The target is a glutathione transferase from Pentapetalae, possibly just one domain of it.

Target sequence: MVVKVYGLAYVSLKHVLVCLIEKEIEFETVPVDIFKGEHKDPEFLKLQPFGVLPLIQDGDYSLYESRAIIRYYAEKYKS

Starting minibinder: SPPPPSRAEIVRDAEEVIDSIMDGDPQRGKRIVRRYRRRGARRLARLFLRALRAAAEAIGAPPEETDGSDVEEELAN

Backbone model:
Amino acid sequence: MVVKVYGLAYVSLKHVLVCLIEKEIEFETVPVDIFKGEHKDPEFLKLQPFGVLPLIQDGDYSLYESRAIIRYYAEKYKS
Amino acid sequence: SPPPPSRAEIVRDAEEVIDSIMDGDPQRGKRIVRRYRRRGARRLARLFLRALRAAAEAIGAPPEETDGSDVEEELAN
Repeated sequence: MVVKVYGLAYVSLKHVLVCLIEKEIEFETVPVDIFKGEHKDPEFLKLQPFGVLPLIQDGDYSLYESRAIIRYYAEKYKS
Repeated sequence: SPPPPSRAEIVRDAEEVIDSIMDGDPQRGKRIVRRYRRRGARRLARLFLRALRAAAEAIGAPPEETDGSDVEEELAN
């Protein structure tokens, strides 16, 4: 299963991706063009009601906020 | 065979891959991808390449110069 990483500002993206790579978690990025307002599209708001990035989707599980994402994967892959 | 890379090494190299795009010097990140490929760490090399692309897309860089498609072709062979 591949973690979908919805795109965003450089600093938040860097911290999330470094975390996933260190844990060797397969991921793909989903482009979200904030300048075109795609983070406010109805389809995206179903995943993240506030239209905030970063967002990950891991199977049926969605999680947002870079620090929460990092903590989630750190606990999931503790050893 | 060489020992697997440490977690600290992976973190440092992942940061460098992404920073290379931000610094306008994508060859730094591409060298890291190739180095991991040569070490037999194919999964990490693939993940670094995806990070390179993600960073390039995030700053709107021209795809043919920064997106790593030339490295992707090398890794596919």

All structures and effects on binding described here are computed predictions, not laboratory measurements.

Round 1 tries E15R in the binder's first helix, where E15 lies against the target's K14 and V18. Introducing it leaves predicted affinity about the same, and the edit is not kept. The arginine holds on to V18 but leaves K14, while binder A58 picks up target L8. A negative charge seems dispensable here.

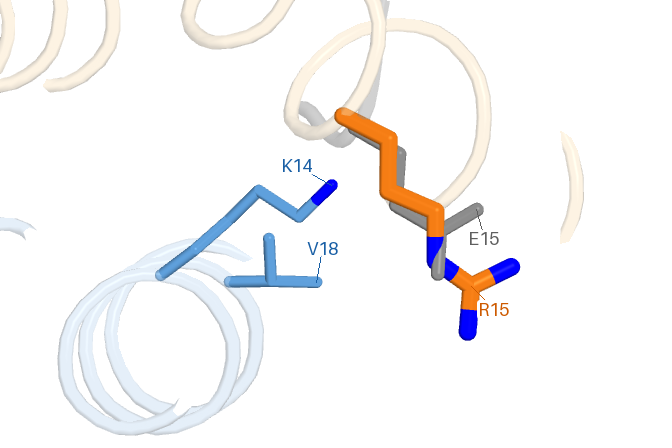
E15R beside target K14 and V18, with the old side chain in gray, the new one in orange and target residues in blue. Here and below, any dashes link polar atoms that lie close in one sampled model; only those that persist from model to model count as bonds in the text.

Round 2 tries D19W. The aspartate hydrogen-bonds to target Y10 and forms a salt bridge with target K14. With tryptophan engineered in, the modelled partnership is about as tight as before, so D19 stays. W19 only grazes K14, and binder E15 loses its contact with that lysine too. The contacts do not explain why these losses cost so little.

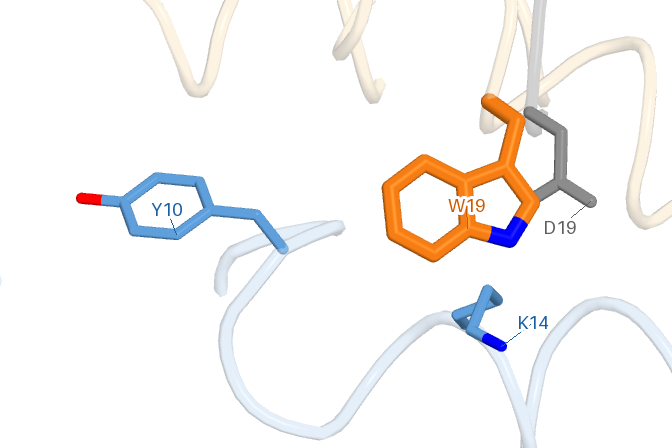
D19W with target Y10 and K14.

Round 3 pairs V17T in the first helix with A41R in a binder loop. Neither original residue has a steady hold on the target. The binding prediction is essentially unchanged, and neither edit is kept. T17 also makes no lasting contact, while R41 forms a salt bridge with target E24. An extra charge pair need not pay off, perhaps because water solvates the separate charges well.

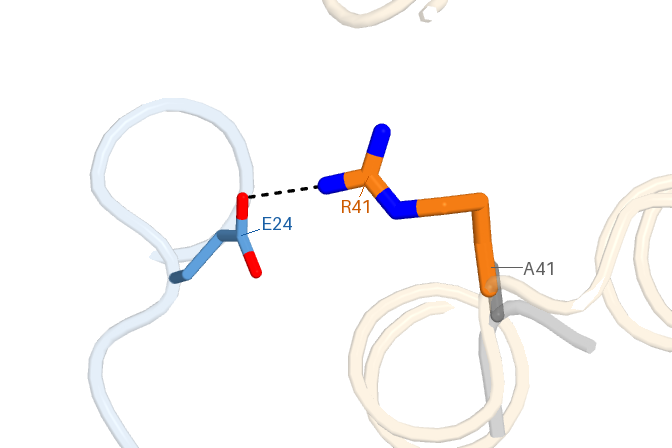
A41R with target E24.

Round 4 combines I10L and L47Q. Binder I10 rests on target I21 and E22, while L47, in the third helix, covers target I21 and the stretch from E24 to F27. The pair is a loss for predicted binding and is dropped. The binder can no longer be placed with confidence. A polar amide in so central a packing position is a plausible cause, but the two edits cannot be separated.

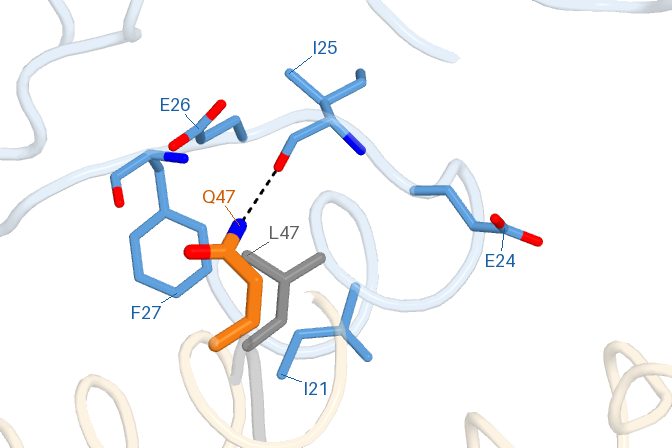
L47Q with target I21, E24, I25, E26 and F27.

Round 5 tries A51G in the third helix, where the alanine just brushes target L17, I21 and F27. Removing its methyl group leaves computed affinity about where it was, and A51 stays. Glycine is similarly marginal to those residues, and binder E57 gains a hydrogen bond to target T29. The methyl apparently contributes little.

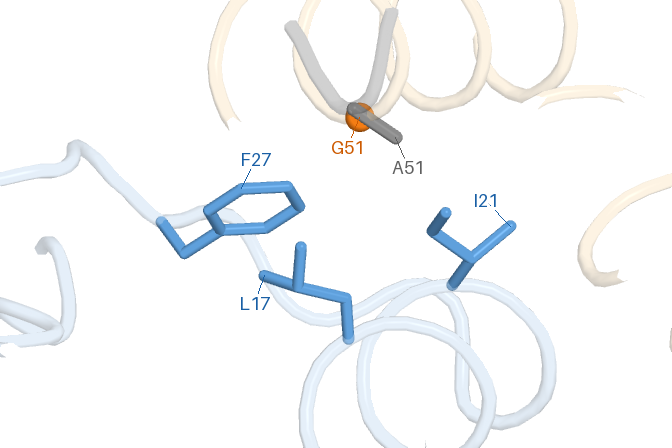
A51G with target L17, I21 and F27.

Round 6 tries R7Q in the first helix. R7 lies along target E22 and forms a salt bridge with it, but also sits near the like charge of target K23. The target is predicted to find this variant much the same partner, so R7 remains. Glutamine still leans on E22 and now hydrogen-bonds to it. Losing the salt bridge may be offset by that bond and by relief of the repulsion.

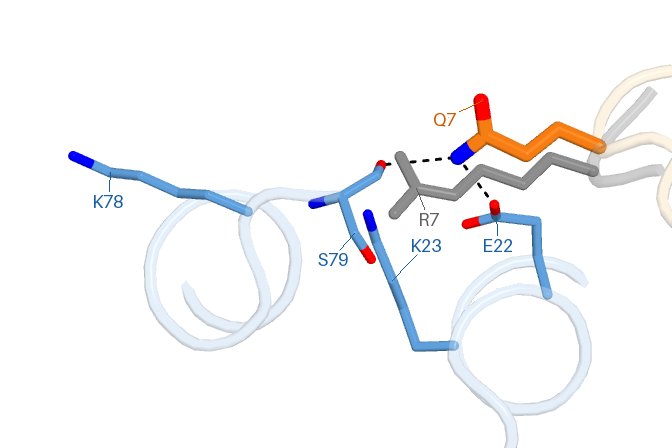
R7Q with target E22, K23, K78 and S79.

Round 7 tries E57M in the third helix, where the glutamate makes only glancing contact with target T29 and P31. The computed result is level with the working design, which stays as it is. Methionine settles against P31, a reasonable nonpolar match, but probably too peripheral to matter.

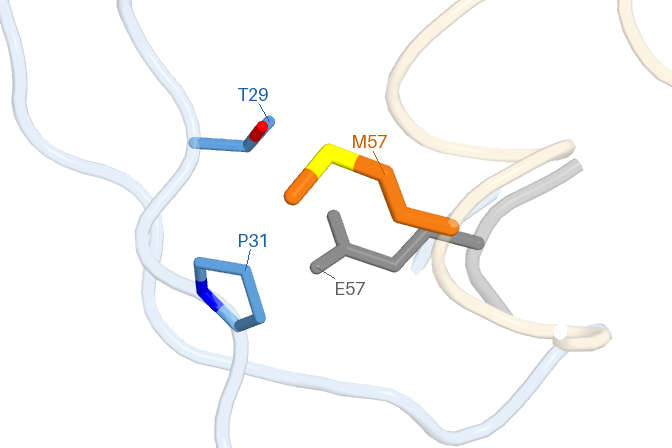
E57M with target T29 and P31.

Round 8 tries F48H, replacing a third-helix phenylalanine that rests on target I21. This is a gain for predicted binding, and H48 enters the working design. Histidine keeps the I21 contact, and farther along the helix, binder A58 and I59 now meet target L8 and Y10, respectively. The smaller, more polar ring may let the helix seat better, although its own contacts do not explain the gain.

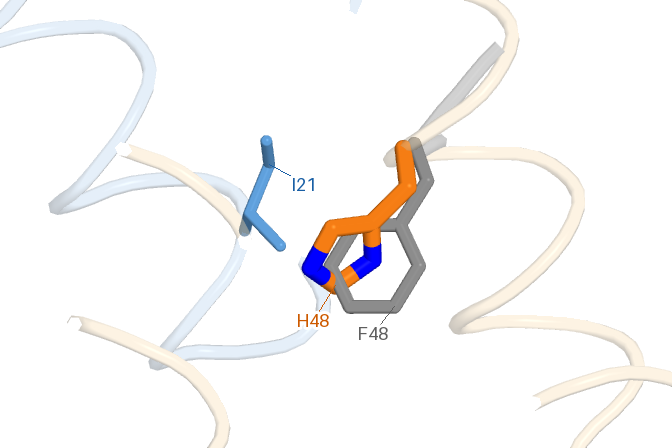
F48H with target I21.

Round 9 tries L44K in the third helix, where the leucine lies against target E24. Introducing lysine sharply decreases predicted affinity, and L44 stays. K44 does form a salt bridge with E24, but the whole binder shifts. Its A54, A55 and A58 find new contacts with target F27, L17 and A9, while its first helix loses contacts with target E22 and V18. Leucine's nonpolar packing seems to set the pose in a way the charge pair cannot.

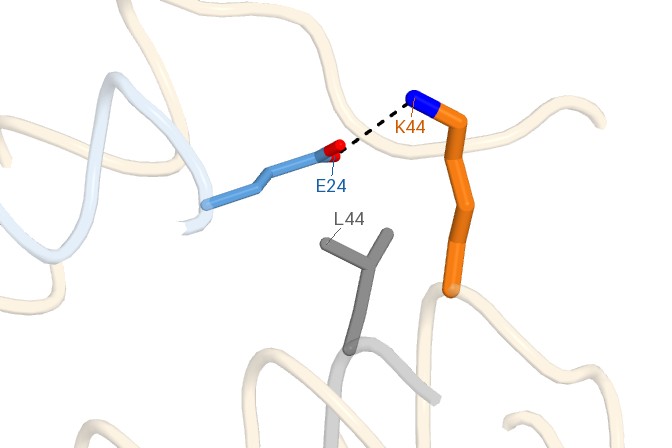
L44K with target E24, the old binder overlaid on the variant's pose.

Round 10 tries R50Y in the third helix. R50 forms a salt bridge with target E26, lies against target F27 and hydrogen-bonds to its backbone. With tyrosine here, the binder is predicted to be a far looser partner, and the edit is discarded. No reliable binding arrangement emerges. An aromatic ring might suit F27, but it probably cannot replace a guanidinium group that serves both a carboxylate and the backbone.

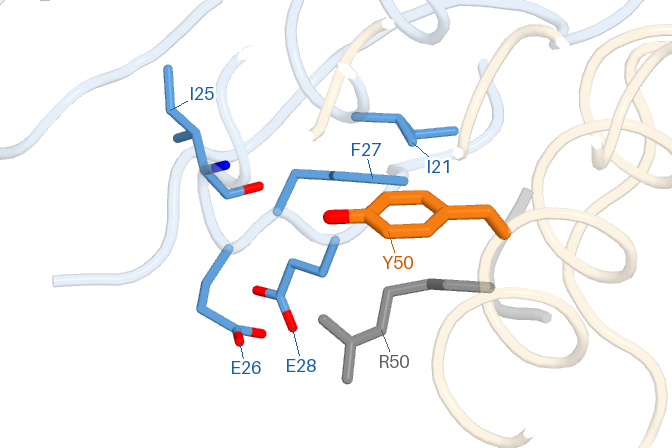
R50Y overlaid on the working design's pose, with target I21, I25, E26, F27 and E28.

Round 11 combines I10K with A54T. Binder I10 contacts target I21 and E22, and A54, in the third helix, contacts target T29. Modelled binding weakens, and the pair is not kept. K10 leaves I21 but lies along E22, hydrogen-bonds to its backbone and forms a salt bridge with target E24. T54 adds contacts with target L13 and L17. Meanwhile, binder A58 and I59 lose target Y10, and binder R7 loses a hydrogen bond to the E22 backbone. The branched threonine may displace the end of its helix, but either edit could be responsible.

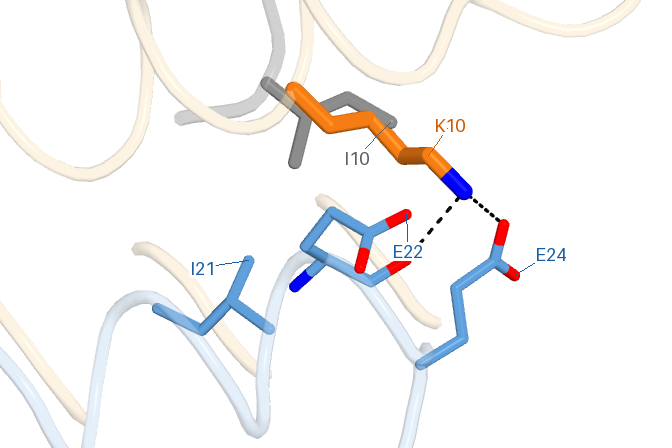
I10K with target I21, E22 and E24.

Round 12 tries A58L in the third helix, where the alanine sits against target L8 and Y10. The edit is a loss for computed binding, so A58 stays. Leucine reaches the same residues, and binder D19 gains a hydrogen bond to Y10, but binder I18 loses target L17 and I59 loses Y10. The extra bulk may prop the partners apart.

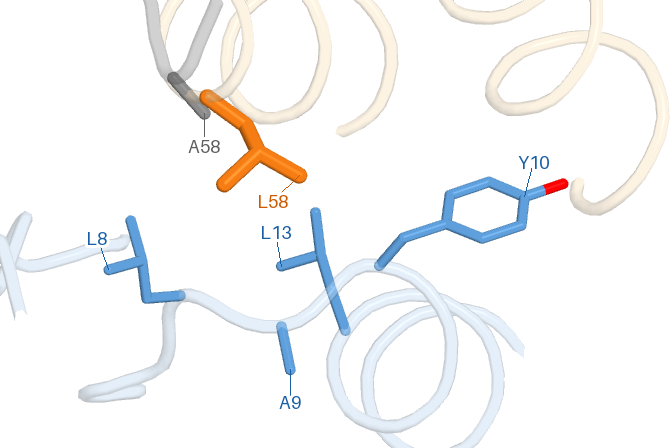
A58L with target L8, A9, Y10 and L13.

Round 13 pairs I10V with A58V, changing the binder residue on target I21 and E22 and the one on target L8 and Y10. Introducing both lowers predicted affinity, and neither is kept. V10 retains only I21, V58 retains only L8, and binder R7 comes close to the like-charged target K23. The I18 and I59 contacts lost with A58L disappear again, which suggests limited room at position 58, though the shorter V10 may share the blame.

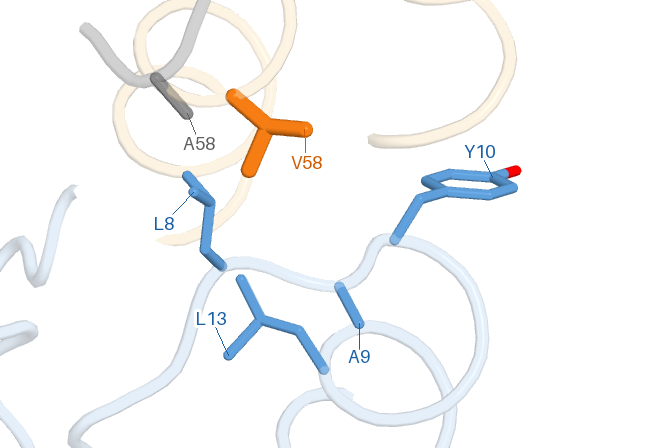
A58V with target L8, A9, Y10 and L13.

Round 14 tries A54N, replacing the alanine that touches target T29. The target is expected to find this binder a tighter partner, and N54 joins H48 in the working design. The asparagine hydrogen-bonds to the backbone of target G7 and A9 and to T29, and lies against L8 and T29. Binder I59 loses target Y10, evidently an affordable loss. An amide can both donate and accept hydrogen bonds, and it likely reaches loop backbone groups that alanine cannot satisfy and threonine did not engage.

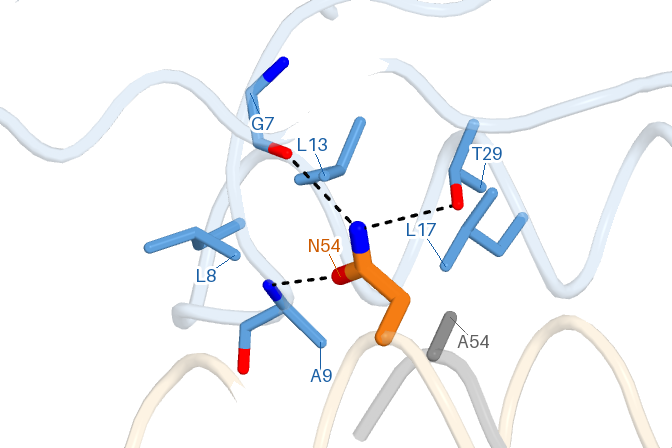
A54N with target G7, L8, A9, L13, L17 and T29.

Round 15 tries R43N in the third helix. R43 lies along target E24 and forms a salt bridge with target E26. Predicted binding is weaker than for the working design, so R43 stays. The asparagine hardly reaches E24 and loses E26, although binder N54 gains a contact with target L17. This acidic loop seems to call for length and positive charge.

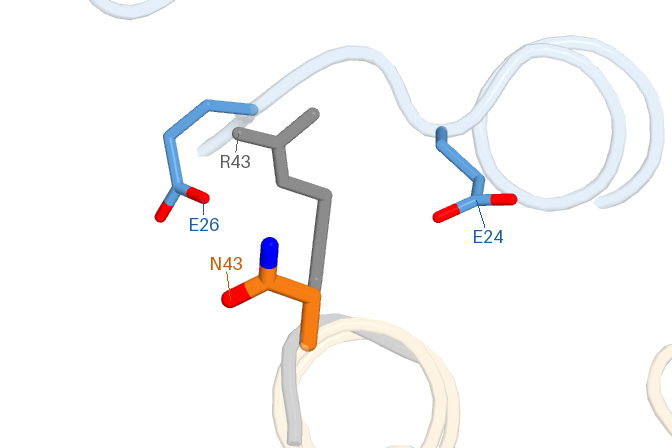
R43N with target E24 and E26.

Round 16 combines I10K and A41R. Binder I10 still rests on target I21 and E22, and A41 has no steady target contact. Together they are a gain for predicted binding, and both enter the working design. K10 again lies along E22, hydrogen-bonds to its backbone and pairs with target E24, while R41 makes no lasting contact. The contacts point toward lysine, though added positive charge near the acidic loop could help at either position. Neither edit is tested alone, and both appeared earlier without benefit, with different partners and in different backgrounds.

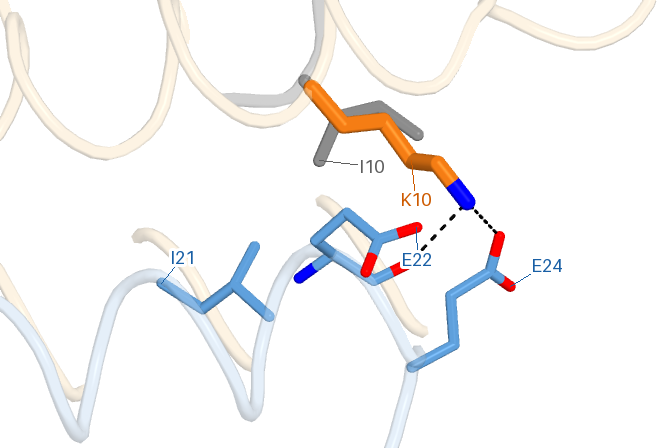
I10K with target I21, E22 and E24.

Round 17 tries D19Y, replacing the aspartate that forms a salt bridge with target K14. Introducing tyrosine greatly decreases predicted affinity, and D19 stays. The binder has no dependable placement on the target. Loss of the salt bridge is not a full explanation, since D19W also removed it and was tolerated in the starting design. The edits adopted since may have made this position less forgiving.

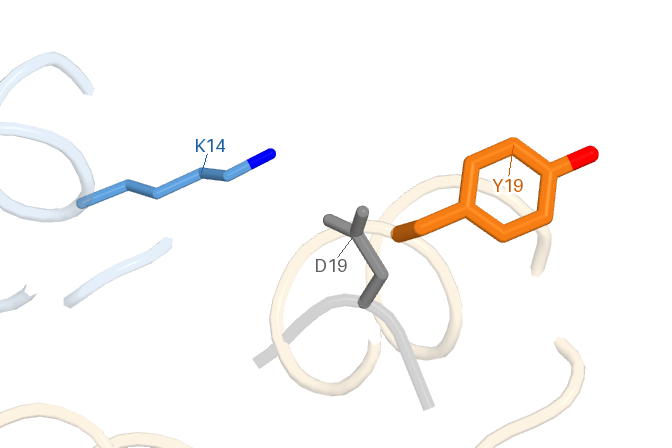
D19Y overlaid on the working design's pose, with target K14.

Round 18 tries R43E. Here the arginine lies along target E24, hydrogen-bonds to its backbone and pairs with target E26. With glutamate engineered in, the binder is predicted to be a much looser partner, and R43 stays. The complex no longer takes a well-defined form. Asparagine removed the attraction to this acidic loop, and glutamate likely adds repulsion, which fits the larger penalty.

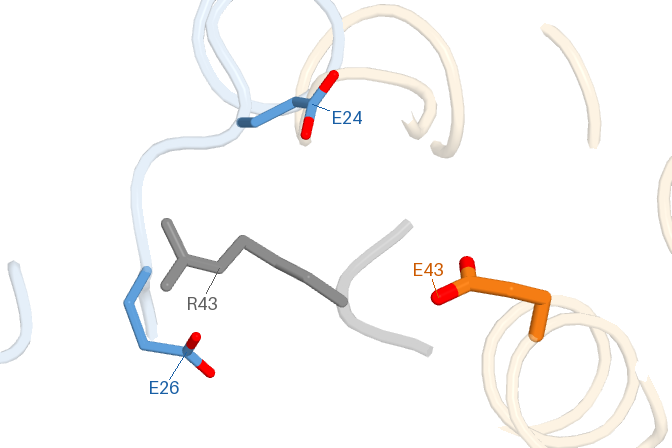
R43E overlaid on the working design's pose, with target E24 and E26.

The best design overall comes from round 16 and carries I10K, A41R, F48H and A54N. Its predicted binding is far better than that of the starting design, and its interface is modelled with confidence.

Final minibinder: SPPPPSRAEKVRDAEEVIDSIMDGDPQRGKRIVRRYRRRGRRRLARLHLRALRNAAEAIGAPPEETDGSDVEEELAN

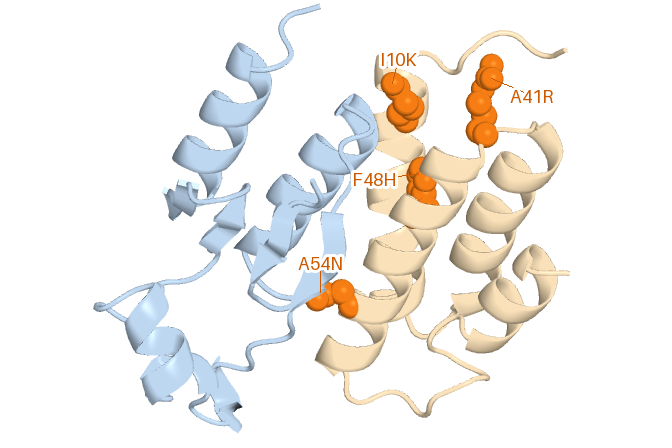
The whole final complex, with the target in pale blue, the binder in pale orange and the side chains that differ from the start as orange spheres.

The predictions favor long, positively charged side chains facing the target's E22, E24 and E26. Binder R43 and R50 have the clearest support, and both also hydrogen-bond to the target's backbone. R46 and K10 add salt bridges, although K10 is supported only together with R41, and position 7 tolerates glutamine.

Beside those charges, the predictions favor nonpolar packing on the target's L17, V18, I21 and F27, supplied by binder V11, A14, I18, L44 and L47, with histidine preferred to phenylalanine at 48. At the target's G7 to Y10 loop, they favor asparagine at binder position 54 for backbone hydrogen bonds and a small alanine at 58. Aspartate at 19, opposite target K14, is the safer choice in the final design.

The modelled results argue against a short or acidic residue at binder position 43, tyrosine at 50 or 19, extra bulk at 58 and, less certainly, glutamine at 47. They also argue against trading L44 for lysine, where a new salt bridge comes with a shifted pose and much weaker predicted binding.